Designing a nanobody against a bacterial DUF1905 protein

The site on this bacterial DUF1905 domain-containing protein poses a mixed chemical problem. Its strands and loops expose aromatic rings among hydroxyl groups and charged side chains, so a binder must cover greasy surface without stranding polar groups away from water. The structures and outcomes described here come from a computational model and have not been checked by experiment.

Target sequence: MVVVFDGELWIWAARRADSWTFVSLPVEVSEEIRDLAGGLRRGFGSLRVRVTIGGSTWTTSIFPDRTRGSYVLPVKRAVRNAEALAAGDIATVTVELLDF

Starting nanobody: QLQLVESGGGLVQPGGSLRLSCEASGFTSGILPMYWYRQAPGKQRELVAFILFSGSKEYADSVKGRFTISRDNAKNTVYLQMNSLRPEDTAIYYCVTRDFDSDDDPKYWGKGTPVTVSS

Co-folded model of the target and the binder:
Amino acid sequence: MVVVFDGELWIWAARRADSWTFVSLPVEVSEEIRDLAGGLRRGFGSLRVRVTIGGSTWTTSIFPDRTRGSYVLPVKRAVRNAEALAAGDIATVTVELLDF
Amino acid sequence: QLQLVESGGGLVQPGGSLRLSCEASGFTSGILPMYWYRQAPGKQRELVAFILFSGSKEYADSVKGRFTISRDNAKNTVYLQMNSLRPEDTAIYYCVTRDFDSDDDPKYWGKGTPVTVSS
Repeated sequence: MVVVFDGELWIWAARRADSWTFVSLPVEVSEEIRDLAGGLRRGFGSLRVRVTIGGSTWTTSIFPDRTRGSYVLPVKRAVRNAEALAAGDIATVTVELLDF
Repeated sequence: QLQLVESGGGLVQPGGSLRLSCEASGFTSGILPMYWYRQAPGKQRELVAFILFSGSKEYADSVKGRFTISRDNAKNTVYLQMNSLRPEDTAIYYCVTRDFDSDDDPKYWGKGTPVTVSS
């Protein structure tokens, strides 16, 4: 399963500069992913993904965020630096699920 | 250098309690996701509980209602409060985290802390 979306970068713990930076997957896409993962015996909810933003491609995991009803994707510092992205910016994100 | 140090393991009678701690050091990124695994003699490692950066918590069915995971975000320390311990909880308990700033999100494992539940 491969999805493409525009997402805003945001910071989880607003009180620190070293906090994790994330993009949220769209709610509808997150619902489809949850339904697909529910058929798998991976009981703790994170999923391996390959991500592309601009010229950067890397592997990571997406995590459920029950408050937002979506999966969230960490955007590591090396990618943010390479793509000149910061919290508040919008990126075009391609996500490929690896464990299906 | 990246390290996870578990403590709080030991011998306890059935029905007793222990509190495990895991301190993460050498990580430069924010709040870490923290996982507790255990491995009983002759068995595969199993995931026991985790707490995500969001504070979301999950437990294996075998420990739900008896174990509680919590975190001190200021210290990058996670705790596992284990109540109503049973002989089947005997295992080496491992603390695990992941580094999302590195390629491939490597897992880092502590050395483990042994827990024995026996009369």

The starting design is the first lead. Its CDR1 lies near target Asp18 and Trp20, CDR2 meets Trp12, Phe22, Phe44 and Phe63, and an acidic CDR3 reaches Lys76 and Arg77. Each mutant is made from the current lead and compared with it, and its substitutions carry forward only if it becomes the lead.

I31A in CDR1 with D104Y in CDR3 leaves predicted affinity about the same. Position 31 trades a backbone hydrogen bond to target Trp20 for contact with Trp12, while Tyr104 loses the aspartate's hydrogen bonds to target Arg48 and Thr59. New contacts elsewhere, with target Trp20 and Asp65, may compensate.

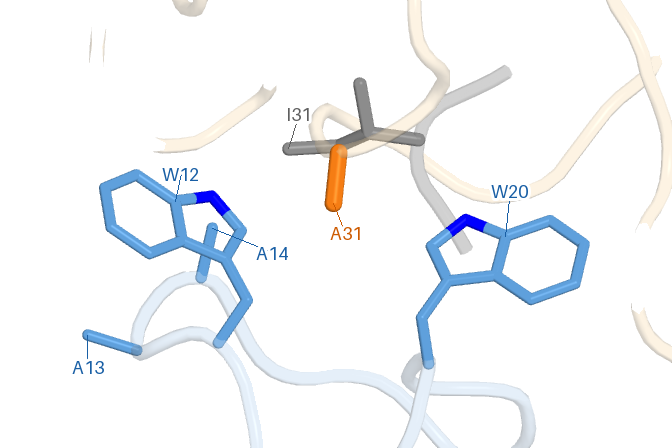
I31A is shown with the old side chain gray, the new one orange, and target Trp12, Ala14 and Trp20 blue. Dashes in these pictures mark polar contacts in a single prediction; the discussion ignores those that don't recur across predictions.

Y59R in CDR2 also makes little difference to the prediction. Tyrosine and arginine alike only graze target Phe44, which suggests a peripheral position.

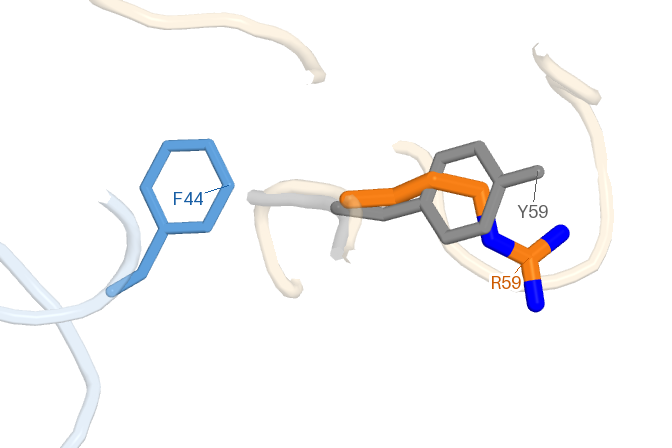
Y59R is shown by target Phe44, with the old binder laid onto the new pose.

G30F in CDR1 with F53W in CDR2 is predicted to bind more tightly and becomes the current lead. Phe30 gives up glycine's backbone hydrogen bond to target Asp18. The larger Trp53 still rests against target Trp12 and Phe22, but reaches Val72 in place of Trp20. The pose shifts, bringing binder Leu32 onto target Trp20 and binder Pro33 onto target Phe63. This added nonpolar contact may explain the gain, but neither substitution can be credited alone.

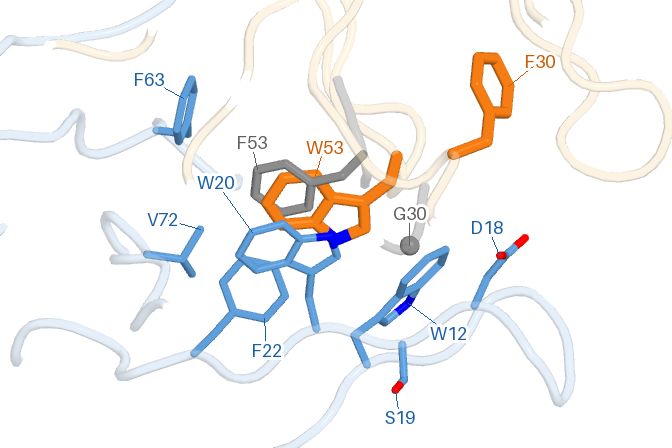
G30F and F53W are shown with target Trp12, Asp18, Trp20, Phe22 and Val72.

S29R in CDR1 with D101E in CDR3 comes out level in the prediction. Both positions had little contact before, and both now lean on target Trp20, with Glu101 also reaching target Lys76 and the backbone of Arg77. Repulsion between the new arginine and target Arg77 may offset these gains.

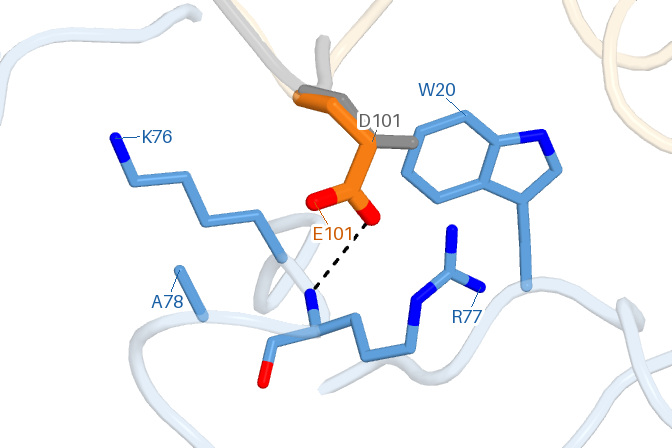
D101E is shown with target Trp20, Lys76 and Arg77.

With F30L and Y35F, both in CDR1, predicted affinity hardly moves. Glancing contacts become firmer, Leu30 against target Arg15 and Phe35 against target Phe63. However, binder Pro33 and Phe50 leave that same ring, so packing seems mostly redistributed.

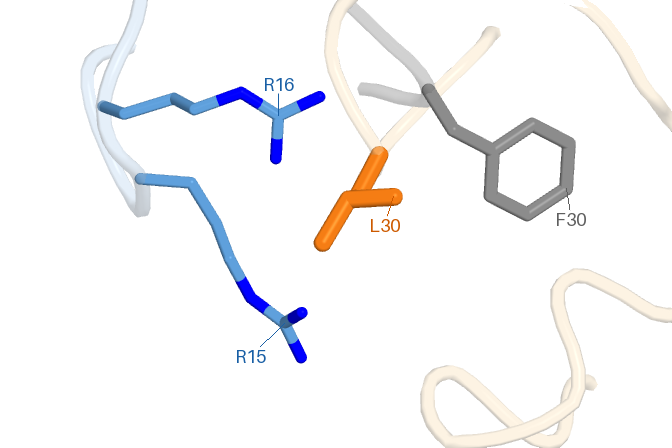
F30L is shown by target Arg15 and Arg16, with the old binder laid onto the new pose.

I31S with W53K gives a far lower predicted affinity. In the current lead, Ile31 covers target Trp12 and Trp20, and Trp53 covers target Trp12, Phe22 and Val72. The model cannot place the mutant reliably, but a small hydroxyl and a charged amine are plausibly poor partners for this hydrophobic patch.

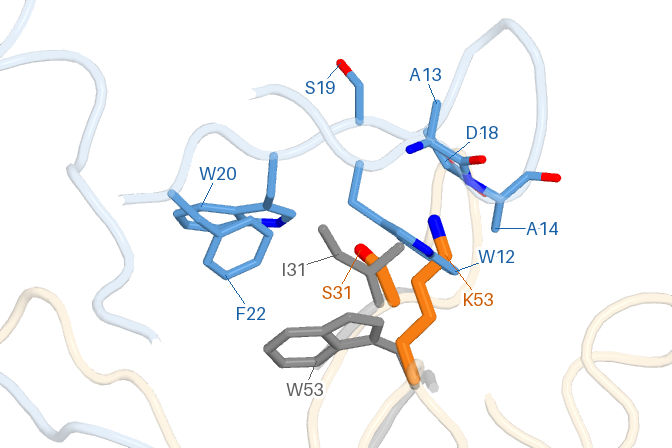
I31S and W53K are laid onto the earlier design's pose beside target Trp12, Trp20 and Phe22.

T28R in CDR1 with D103E in CDR3 is predicted to bind about as well as the current lead. Arg28 forms a salt bridge with target Asp18, which threonine only brushed, but also nears the like charge of target Arg77. Glu103 preserves the salt bridge to target Lys76, so either acid appears to serve.

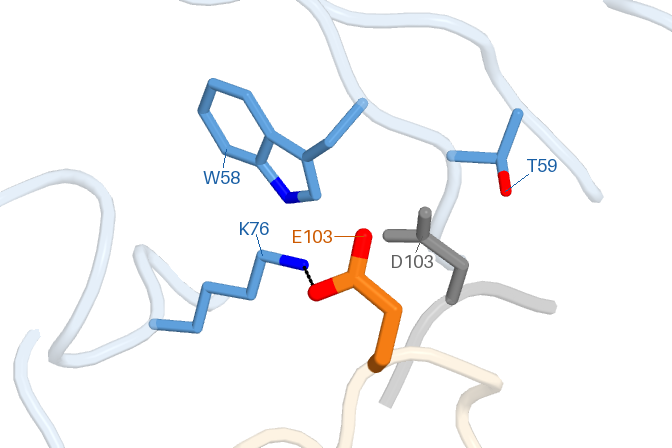
D103E is shown with target Trp58, Thr59 and Lys76.

Y35L with W53M comes out behind in the prediction, and its pose is uncertain. Tyr35 had only marginal contact with target Ser46 and Phe63, whereas Trp53 was well seated. Swapping that broad ring for a flexible chain is the likelier cause, though the two effects are not separated.

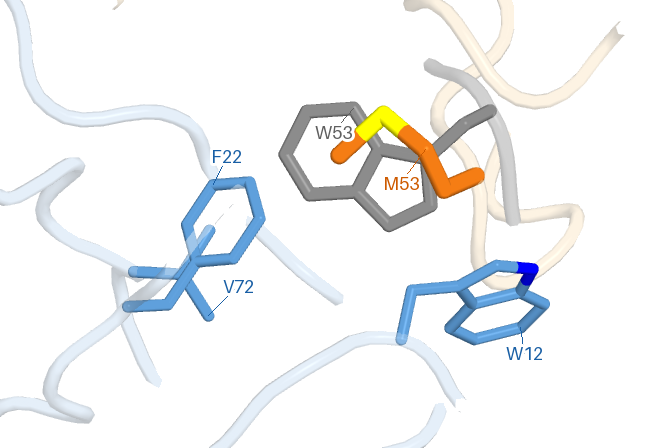
W53M is shown with target Trp12, Phe22 and Val72.

E58I in CDR2 with R98K in CDR3 is predicted to bind more weakly, again without a dependable pose. Glu58 lay against target Phe44 and formed a salt bridge with Arg66, which isoleucine cannot do. Arg98 only skimmed target Ser46 and Ser61, and lysine keeps its charge, so suspicion falls mainly on position 58.

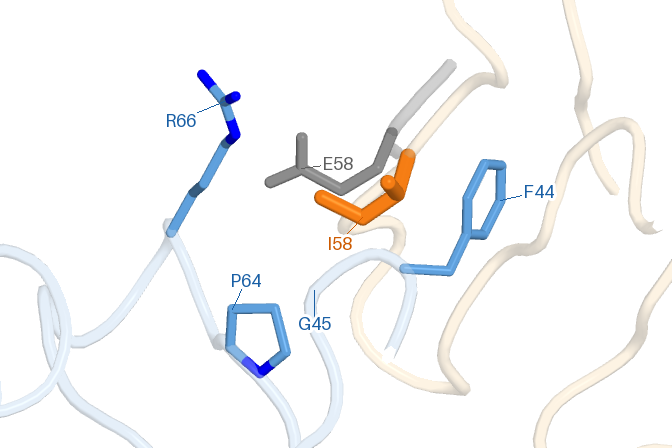
E58I is shown with target Phe44, Gly45, Pro64 and Arg66.

E58L alone lowers predicted affinity, which isolates the cost of replacing this glutamate. No trustworthy pose emerges. Leucine could in principle cover target Phe44 but cannot pair with Arg66 or accept a side-chain hydrogen bond, so the carboxylate probably matters.

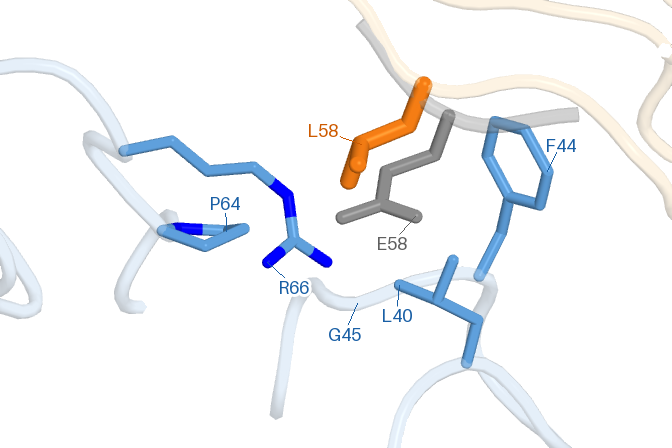
E58L is shown with target Leu40, Phe44, Pro64 and Arg66.

I31V leaves the prediction essentially unchanged. Valine is one carbon smaller but still branched and hydrophobic, and it keeps isoleucine's contacts with target Trp12 and Trp20.

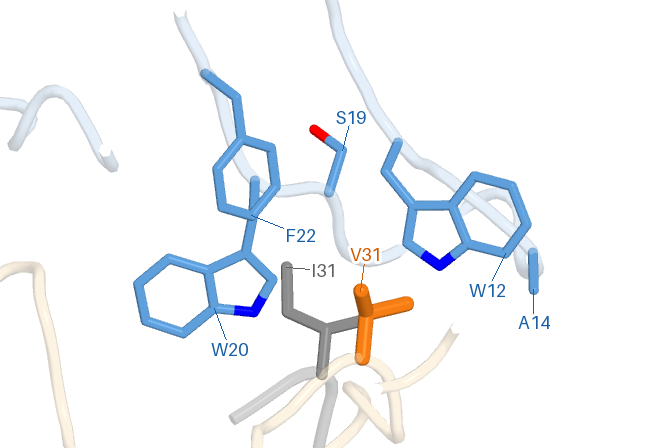
I31V is shown with target Trp12, Trp20 and Phe22.

W53I with E58W falls far behind in the prediction. The mutant removes both the ring facing target Trp12 and Phe22 and the acid facing target Arg66. Its binding geometry is unresolved, but the large drop is consistent with disturbing two separate anchors.

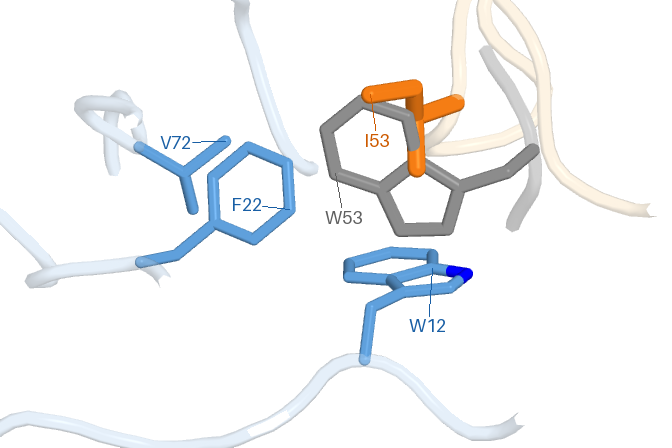
W53I is shown with target Trp12, Phe22 and Val72.

For R98Q with F100P, both in CDR3, predicted affinity is higher, and this mutant becomes the current lead. Where arginine hardly engaged, the neutral Gln98 hydrogen-bonds to target Ser46 and Ser61 and lies against Phe63. Pro100 retains phenylalanine's contacts with target Trp20, Phe63 and Pro74, and may stiffen the loop. Either substitution or both could supply the gain.

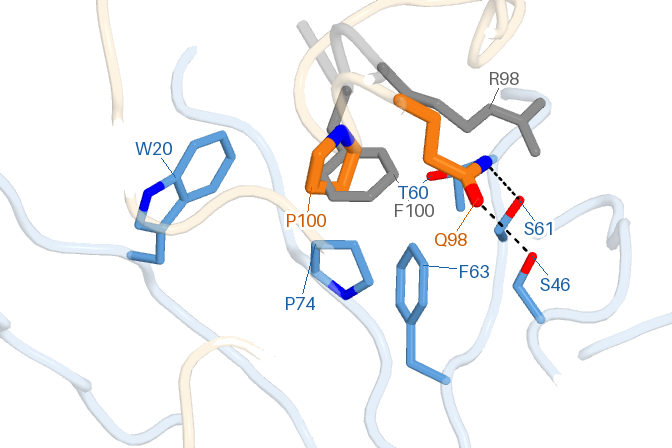
R98Q and F100P are shown with target Trp20, Ser46, Ser61, Phe63 and Pro74.

E58Y with Q98W is predicted to bind more weakly. Tyr58 keeps contact with target Phe44, Pro64 and Arg66, but exchanges the salt bridge for a hydrogen bond to the Pro64 backbone. Trp98 covers target Thr60, Ser61 and Phe63 but loses glutamine's hydrogen bonds. Aromatic bulk apparently does not repay the lost polar pairing.

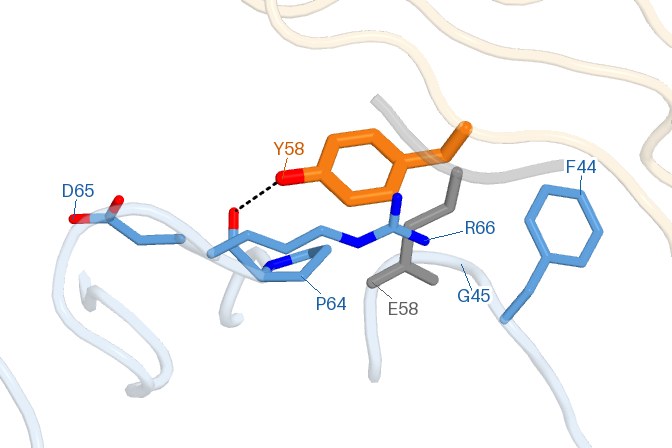
E58Y is shown with target Phe44, Pro64 and Arg66.

Y35N in CDR1 with S56M in CDR2 has lower predicted affinity. Tyr35 hydrogen-bonds to target Ser46 in the current lead, whereas the shorter asparagine finds no lasting partner. Met56 lies along target Pro64 and Arg66 but lacks serine's hydrogen bond to the Arg66 backbone. Either lost bond could contribute.

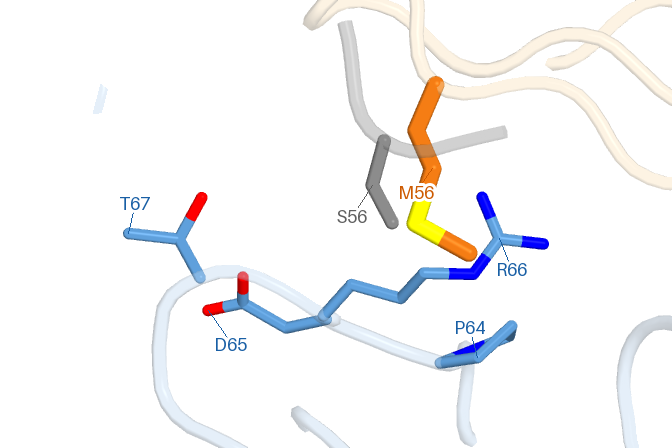
S56M is shown with target Pro64, Asp65, Arg66 and Thr67.

W53F, which restores the starting residue, comes out ahead in the prediction and becomes the current lead. The smaller ring lets go of target Phe63 but keeps Trp12 and Phe22. CDR1 adjusts: binder Ile31 leaves target Trp12 and Trp20, while binder Phe30 settles on Trp12 and makes backbone hydrogen bonds to target Asp18 and Trp20. Phenylalanine may leave more room for this arrangement. The earlier gain from G30F with F53W therefore need not have come from tryptophan, although the surrounding sequence has since changed.

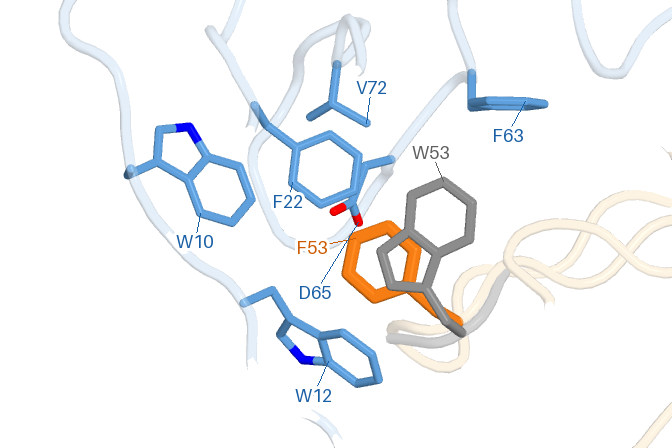
W53F is shown with target Trp12, Phe22, Phe63 and Val72.

This mutant is the best design overall. It differs from the start by G30F, R98Q and F100P, and is predicted to bind far more tightly, with a confidently modelled interface.

Final nanobody: QLQLVESGGGLVQPGGSLRLSCEASGFTSFILPMYWYRQAPGKQRELVAFILFSGSKEYADSVKGRFTISRDNAKNTVYLQMNSLRPEDTAIYYCVTQDPDSDDDPKYWGKGTPVTVSS

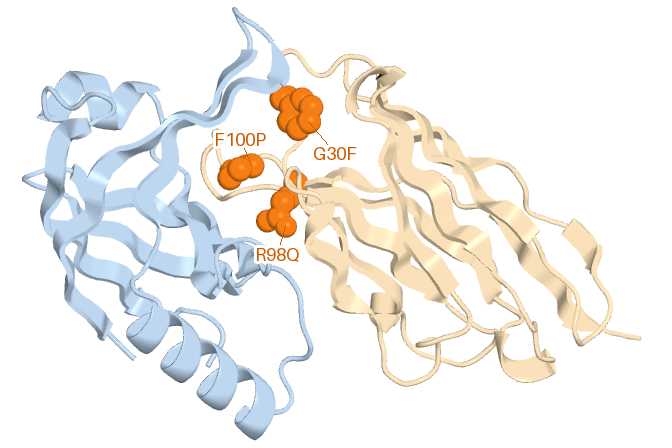
The final complex is shown with the target pale blue, the binder pale orange, and side chains that differ from the start as orange spheres.

The predictions favor a binder that covers the target's aromatic rings and pairs with the polar groups among them. Binder position 53 does best with an aromatic ring against target Trp12 and Phe22, with phenylalanine preferred to tryptophan in the final background. Binder Phe30, Leu32, Phe50 and Pro100 extend this nonpolar cover across target Trp12, Trp20, Phe44 and Phe63.

On the polar side, the predictions favor glutamate at binder position 58, although in the final model it hydrogen-bonds to the backbone of target Gly45 instead of bridging to Arg66, so its value may go beyond one salt bridge. On evidence from paired substitutions, they also favor binder Gln98 and Tyr35 facing the target's serines, and binder Ser56 facing the target's Arg66 backbone. The changes to avoid are charged or aliphatic side chains at 53, hydrophobic ones at 58, and trading well-placed hydrogen bonds for bulk.